Substitutions in a nanobody against a Spartinivicinus Hpt domain

The target is an Hpt domain-containing protein from Spartinivicinus: MIESHVDLDAILELKAVMEDEFAMLVETFMRDSSMRIEGMASAIAESDAYRLRELAHSMKGSCFNMGIMPLGNMCLTLEEKGKKGDIRGTETVLADIEQEYKLVEGFLKSTIN

The starting nanobody, numbered sequentially along the chain, is: QVQLVETGGGLVQPGGSLRLSCAASGFNIQISIMGWARQVPGKGLEWVSYITIASYKIYQDSVKGRFTISRDNAKSTVYLQMNSLKPEDTAVYYCATNPDFVSLDMEHFSWGQGTQVTVSS

Structure prediction before any mutation:
């Protein structure tokens, strides 16, 4: 189940290799992702396509870096809409991002207990 | 101290192949973003490919299917296999690393000295 949302093997290998630093990686990802999701919501509310694109791009990069590909691809969708100046449907994509992030966050918290 | 040394550049005919190598020292390449960028004559610096700490390989559209990034953690070396080379691939190729996993902005990367690739008849 979680394997359809994260690359479990990649994340467990990172945990083994990084040892004490793995918790910092996870905590940084979660803090920055929460901040970026809030920022994307604000950008959508203000019809700020440029800011939406930049925040989505940054979160996409963080997701791909950690092998969190479904969430990253949702961010790619929002980034592409921001590039086009197309705000239509962005609220729906952000809602999907928020739902997927909650699942990913719960898993990531379980890796650093 | 981070050090990156590129080798493997040269002159090659269109359709040919080259393999670039990047020997890294002073850090663990397994937990750093590693990649290749190029400086095309008359254009700015552009990303070509990078490999994430989760080992995902990302490619610029113009090189997909022709270039392959890989790494050998035991040798602290990253490779770029370049096949089906075209004149527009002519550039100085730079190896790059970023220990900051939250940003792909080029200003946060450490760079090597570069290796020239020239694709010409």
């Amino acid at each position: 189940m979680i394997e359809s949302h994260v690359d479990l093997d990649a994340i467990l290998e990172l945990k083994a290799v990084m040892e004490d630093e793995f918790a910092m990686l996870v905590e940084t990802f979660m803090r920055d992702s929460s901040m970026r999701i809030e920022g994307m919501a604000s950008a959508i509310a203000e019809s700020d396509a440029y800011r939406l694109r930049e925040l989505a791009h940054s979160m996409k990069g963080s997701c791909f870096n950690m092998g969190i590909m479904p969430l990253g691809n949702m961010c790619l969708t929002l980034e592409e809409k921001g590039k086009k100046g197309d705000i239509r449907g962005t609220e729906t994509v952000l809602a999907d991002i928020e739902q997927e992030y909650k699942l990913v966050e719960g898993f990531l918290k379980s890796t650093i207990n | 101290q981070v050090q990156l040394v590129e080798t493997g550049g040269g002159l090659v005919q269109p359709g040919g192949s080259l393999r670039l190598s990047c020997a890294a020292s002073g850090f663990n390449i397994q937990i750093s973003i590693m990649g290749w960028a190029r400086q095309v004559p008359g254009k700015g610096l552009e990303w070509v490919s990078y490999i994430t700490i989760a080992s995902y390989k990302i490619y610029q559209d113009s090189v997909k299917g022709r270039f392959t990034i890989s790494r050998d953690n035991a040798k602290s070396t990253v490779y770029l296999q370049m096949n089906s080379l075209k004149p527009e691939d002519t550039a100085v190729y730079y190896c790059a690393t970023n220990p900051d996993f939250v940003s792909l902005d080029m200003e946060h990367f450490s760079w090597g000295q570069g290796t020239q690739v020239t694709v010409s008849s």

All structures and binding outcomes here are computed predictions from a modelled interface, not measurements.

Step 1 makes T52A+I53H+Y56R in the nanobody's CDR2, and the predicted effect is strongly negative. In the starting design, which is the baseline, Thr52 hydrogen-bonds to the backbone of target Phe64, Ile53 rests against target Leu14, Leu25 and Asn65, and Tyr56 hydrogen-bonds to target Asp7. The variant cannot be placed reliably on the target, and no single substitution can be blamed.

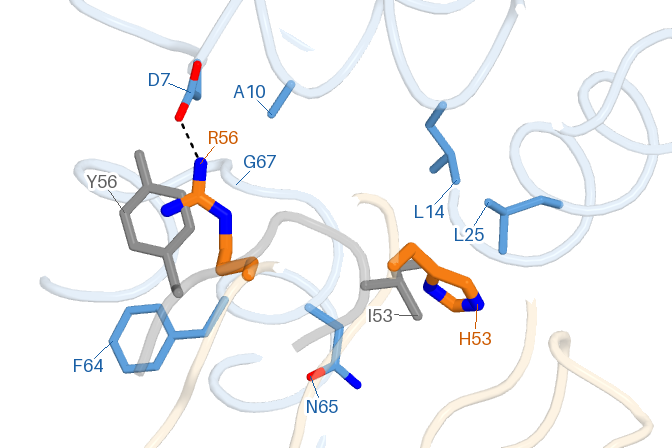
Y56R and I53H near target Asp7, Leu14, Leu25 and Asn65, with old side chains gray, new ones orange and target residues blue. Only one of the repeated predictions is pictured each time, with dashes for its possible hydrogen bonds; some don't hold up in repeat predictions, and the text doesn't count them.

Step 2, Q30Y+I53Y, is predicted to be severely damaging. Baseline Gln30, in CDR1, hydrogen-bonds to target Glu13 and touches Val17. The variant's position is uncertain, but a tyrosine at 53 may be too bulky for the space beside target Leu14 and Leu25.

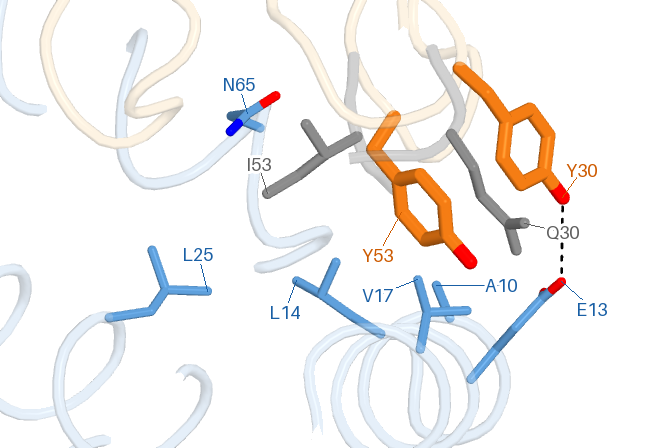
I53Y and Q30Y with target Glu13, Leu14, Val17, Leu25 and Asn65.

In step 3, I31T+Y56F has a negative predicted effect. Threonine shortens and polarizes the CDR1 side chain that meets target Met18, while phenylalanine lacks the hydroxyl that Tyr56 can offer target Asp7. Either loss could matter, though there is no dependable model of the new contacts.

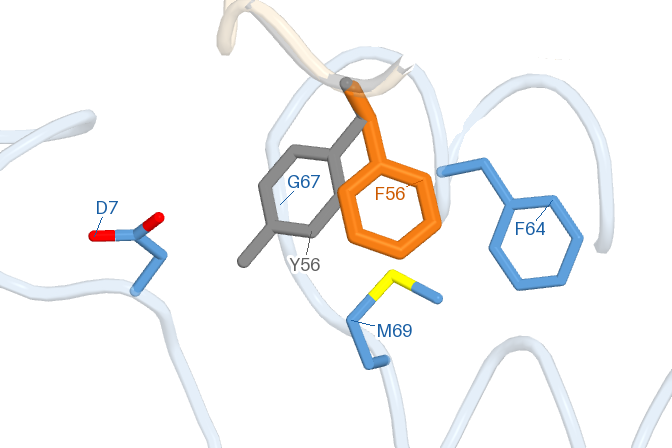
Y56F beside target Asp7, Phe64, Gly67 and Met69.

Step 4 tries Y56R+I58G, which is predicted to be highly damaging. Ile58 only grazes target Phe64, whereas Tyr56 lies against target Asp7, Gly67 and Met69. Arginine could in principle pair with the aspartate, yet no clear binding mode emerges. The ring may be missed, or glycine may loosen CDR2.

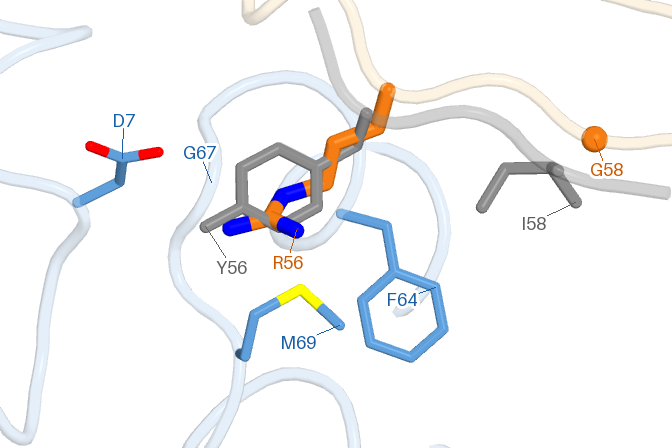
Y56R and I58G with target Asp7, Phe64, Gly67 and Met69.

For step 5, I53L+V102L, the predicted effect is positive. Leu53 keeps the contacts with target Leu14 and Leu25 and the backbone hydrogen bond to Asn65. In CDR3, where Val102 only skims the surface, Leu102 settles against target Met24 and Thr28. Its longer nonpolar reach plausibly helps, although the two changes are not separated. Both enter the baseline.

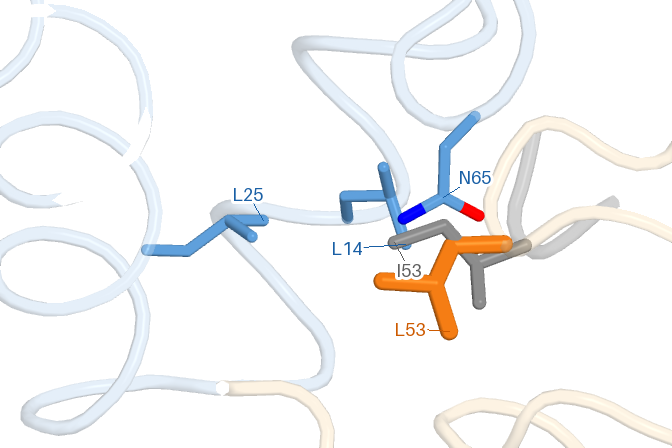
I53L next to target Leu14, Leu25 and Asn65.

Y56T+F101L, step 6, is predicted to be very damaging. It removes two aromatic rings: Tyr56 by target Asp7, and Phe101, which in this baseline covers target Met18, Glu21 and Leu25. The smaller replacements may not span those surfaces, but their contacts are unresolved.

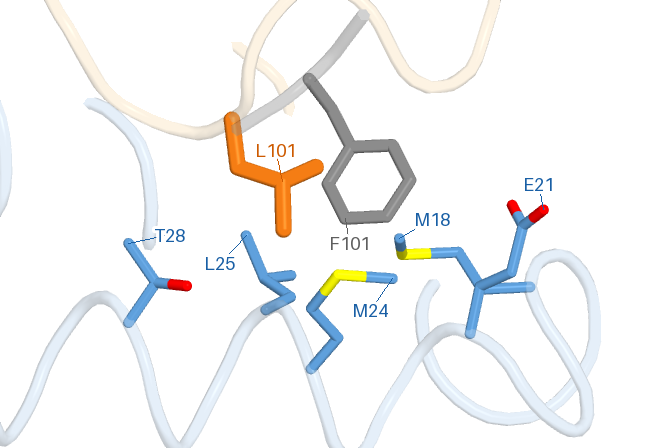
F101L among target Met18, Glu21, Met24, Leu25 and Thr28.

Step 7 combines L53A+Y56T+F101R, with a strongly negative predicted effect. Alanine gives up most of the side chain facing target Leu14 and Leu25, threonine probably falls short of target Asp7, and arginine puts a charge where a ring was. Without a trustworthy placement, their shares of the loss are unknown.

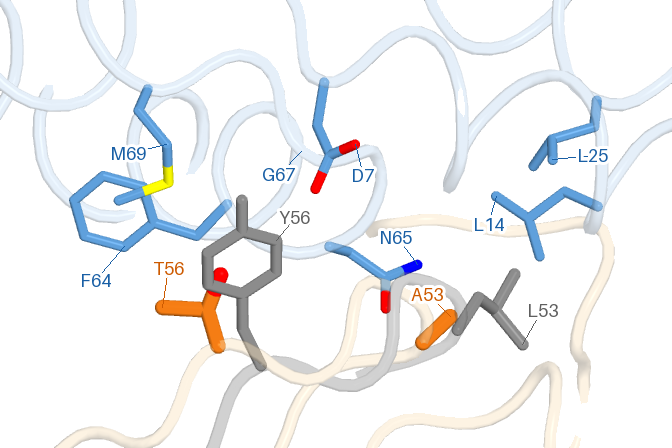
L53A and Y56T near target Asp7, Leu14, Leu25, Asn65 and Met69.

Step 8, I31W+T52H+F101K, is predicted to be severely damaging. Baseline Ile31 sits against target Val17 and Met18, and Thr52 against target Phe64 and Asn65. Large rings could crowd both sites, and lysine lacks the flat face of Phe101. This is inference, since the variant finds no convincing fit.

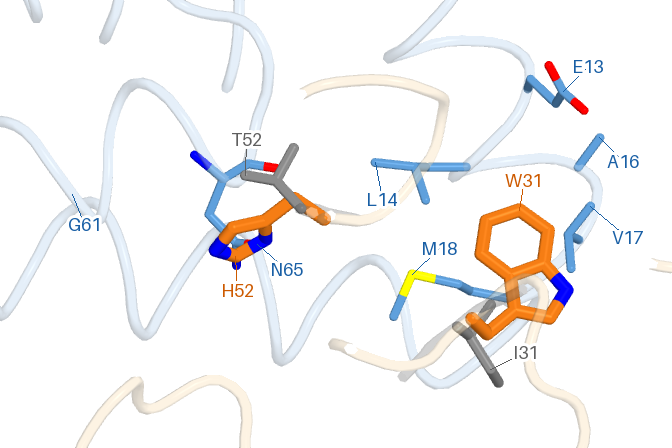
I31W and T52H, with the variant laid onto the earlier design's pose, near target Val17, Met18, Gly61 and Asn65.

With L53P+L104I in step 9, the predicted effect is sharply negative. Leu104 only brushes target Ser62, while Leu53 provides nonpolar contacts and a backbone hydrogen bond to target Asn65. Proline has no amide hydrogen and restricts the backbone, so it may distort CDR2, though the modelled complex is too uncertain to show this.

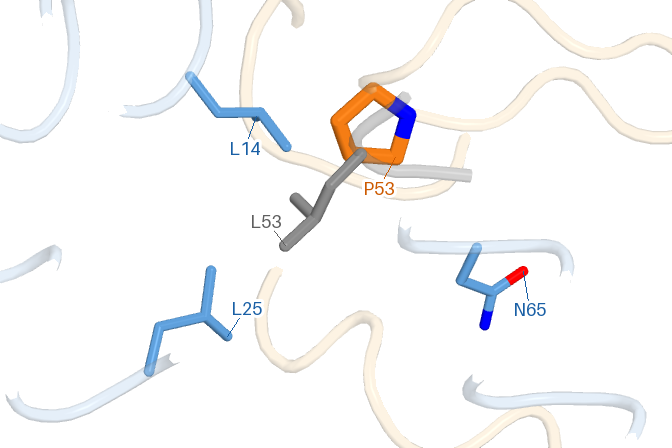
L53P beside target Leu14, Leu25 and Asn65.

Step 10 combines I33P+F101R+L104M and is predicted to be advantageous. Arg101 keeps contact with target Met18, forms a salt bridge with Glu21 and makes a backbone hydrogen bond to Asn65. Met104 reaches target Gly61, while Pro33, like the isoleucine before it, hardly meets target Asn65. The unchanged Leu102 gains contacts with target Leu25 and Phe29 and its own backbone bond to Asn65. Charge pairing and a better seated CDR3 may explain the gain, although F101R does not rescue the combination in step 7. All three substitutions join the baseline.

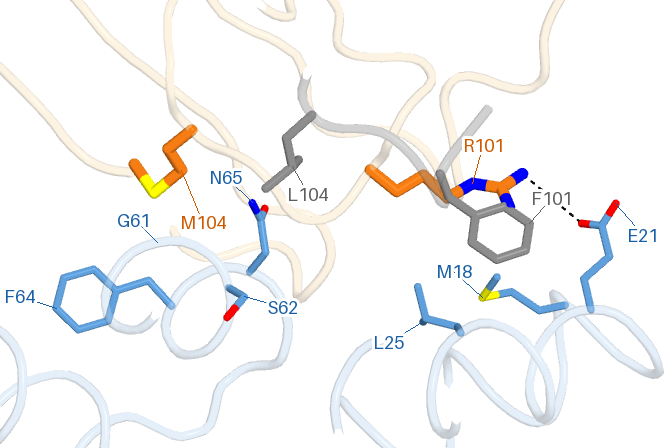
F101R and L104M with target Met18, Glu21, Gly61 and Asn65.

In step 11, R101Y+M104A has a strongly negative predicted effect. Tyr101 touches target Met18 and Leu25 and keeps the backbone bond to Asn65, but the salt bridge is gone. Ala104 scarcely reaches target Gly61, and Leu102 loses target Phe29, Met66 and its bond to Asn65, suggesting that these CDR3 residues support one another.

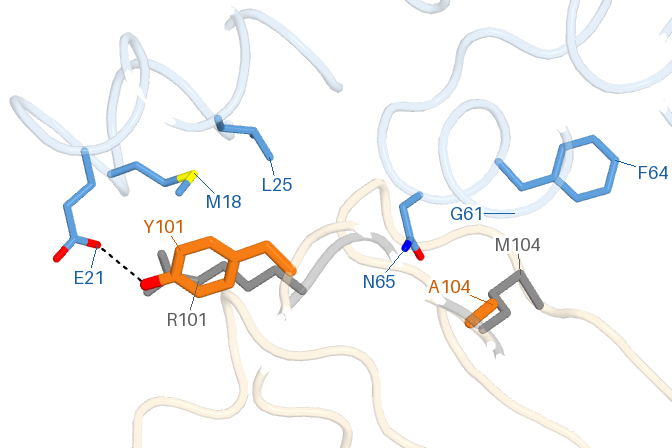
R101Y and M104A near target Met18, Glu21, Leu25 and Gly61.

Q30R+T52V+R101L, step 12, is predicted to be highly damaging. Leucine cannot pair with target Glu21, valine removes a hydroxyl next to target Phe64 and Asn65, and arginine brings a charge to the position touching target Val17. The variant has no reliable orientation that would show which matters most.

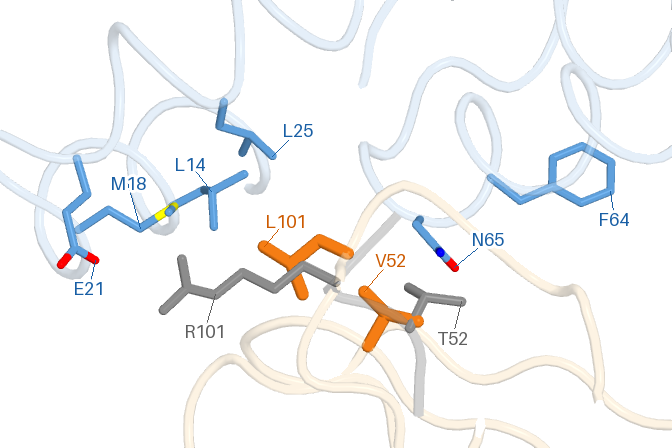
R101L and T52V with target Met18, Glu21, Phe64 and Asn65.

Step 13 makes L53Q+Y56F+L102W, and the predicted effect is very negative. Baseline Leu102 nestles among target Leu25, Thr28, Phe29, Ser62 and Met66, where tryptophan may not fit. Glutamine also makes the nonpolar position 53 polar, and position 56 loses its hydroxyl. The resulting contacts cannot be assigned with confidence.

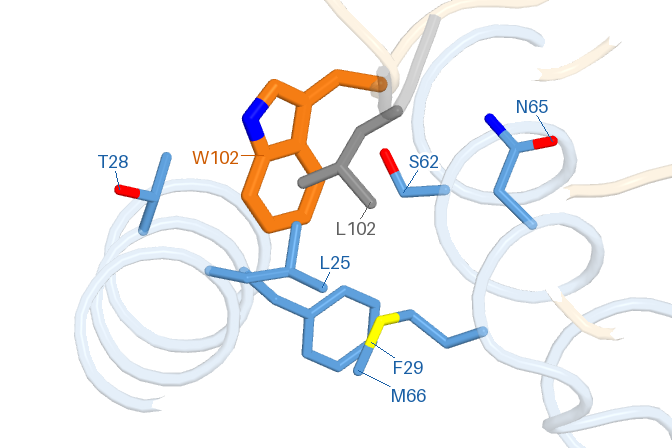
L102W among target Leu25, Thr28, Phe29, Ser62, Asn65 and Met66.

Step 14, I31M+Y56P, is predicted to be severely damaging. Met31 retains target Met18 but loses Val17. Pro56 only skims target Phe64 and Gly67, leaving Asp7 and Met69 behind. Leu53 gains a backbone-to-backbone bond with target Asn65 as Leu102 loses its bond to that residue, an exchange that apparently does not offset the missing side-chain contacts.

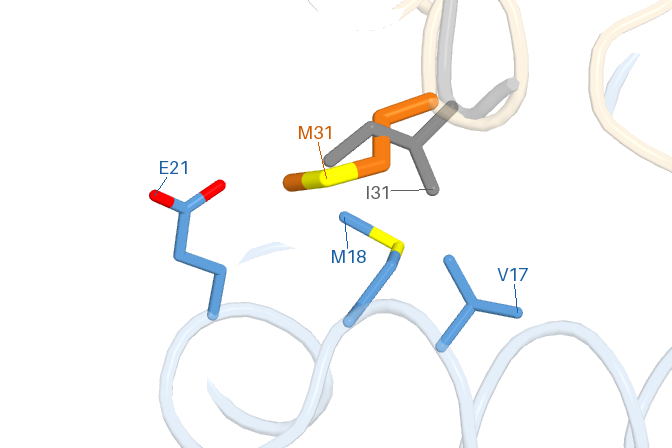
I31M beside target Val17, Met18 and Glu21.

For Y56H+L102D in step 15, the predicted effect is negative. His56 preserves the hydrogen bond to target Asp7 but not the contacts with Gly67 and Met69. Asp102 rests only on target Thr28 and lies near target Asp32, where the like charges probably repel. Arg101 also loses target Met18, although Leu53 and Met104 add contacts with target Asn65.

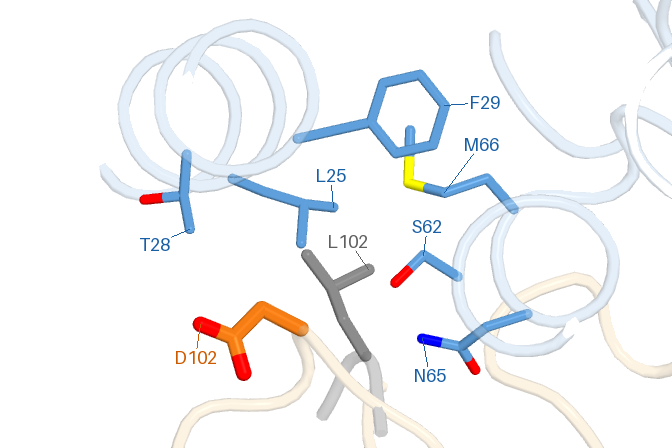
L102D with target Leu25, Thr28, Phe29, Ser62, Asn65 and Met66.

Step 16 tries R101Y+L102H, which is predicted to be damaging. Tyr101 makes no lasting contact, so the pairing with target Glu21 disappears. His102 keeps the backbone bond to target Asn65 but lies against Met18, away from the leucine's pocket. Nanobody Asp105 loses its hydrogen bond to target His57, consistent with a wider shift of CDR3.

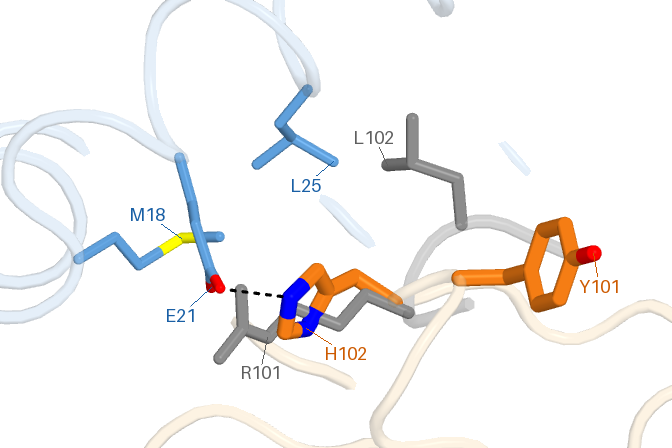
L102H and R101Y, with the old binder laid onto the new pose, near target Met18, Glu21 and Leu25.

In step 17, Y56T+L102M has a negative predicted effect. Thr56 loses the bond to target Asp7 and merely grazes Phe64. Met102 keeps target Leu25 and Thr28 but not Phe29, Ser62 or Met66. Leucine's branched shape may suit this pocket better, though the change at 56 could also account for the outcome.

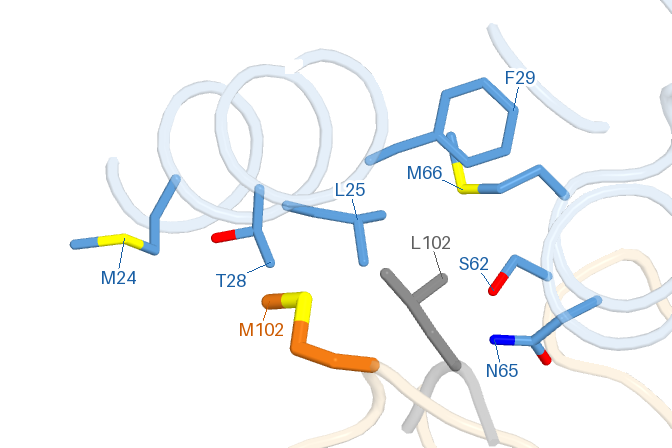
L102M among target Met24, Leu25, Thr28, Phe29 and Met66.

Step 18 makes I58L+H108T and is predicted to be advantageous. Leu58 lightly touches target Phe64, where Ile58 has no persistent contact. Position 108 in CDR3 has no stable contact with the target before or after, and Leu102 loses its backbone bond to target Asn65. The contacts do not explain the gain. Both substitutions are carried forward.

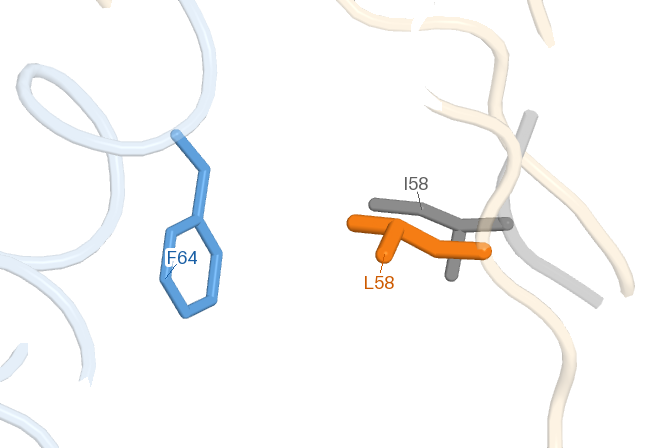
I58L beside target Phe64.

The best design carries I33P+I53L+I58L+F101R+V102L+L104M+H108T. Its interface is modelled with confidence, and the predicted effect relative to the start is strongly positive. Its sequence is: QVQLVETGGGLVQPGGSLRLSCAASGFNIQISPMGWARQVPGKGLEWVSYITLASYKLYQDSVKGRFTISRDNAKSTVYLQMNSLKPEDTAVYYCATNPDRLSMDMETFSWGQGTQVTVSS

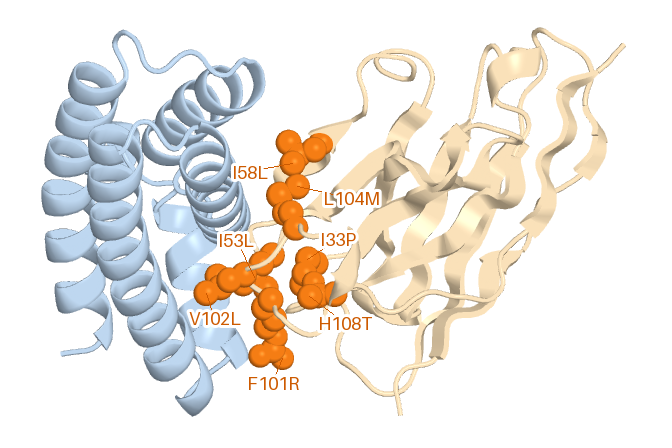
The whole final complex, with the target pale blue, the nanobody pale orange and side chains that differ from the start as orange spheres.

The predictions favor a binder that holds this target mainly through CDR2 and CDR3. Medium-sized aliphatic side chains suit the center: Leu53 against target Leu14 and Leu25, and Leu102 among target Leu25, Thr28, Phe29, Ser62 and Met66. The backbones of binder residues 53, 54 and 101 hydrogen-bond to target Asn65, and the small Thr52 bonds to the backbone of target Phe64. Around these, the favored arrangement pairs binder Tyr56 with target Asp7, Arg101 with target Glu21 and Asp105 with target His57. Nonpolar Ile31 covers target Val17 and Met18, and Met104 reaches target Gly61 and Phe64.

The predictions disfavor replacing Tyr56, putting aromatic, polar, very small or proline residues at 53, exchanging Leu102 for an acidic, aromatic or unbranched side chain, and giving up the positive charge at 101 once it is paired. Because every step changes several residues, these preferences are patterns across combinations rather than isolated effects.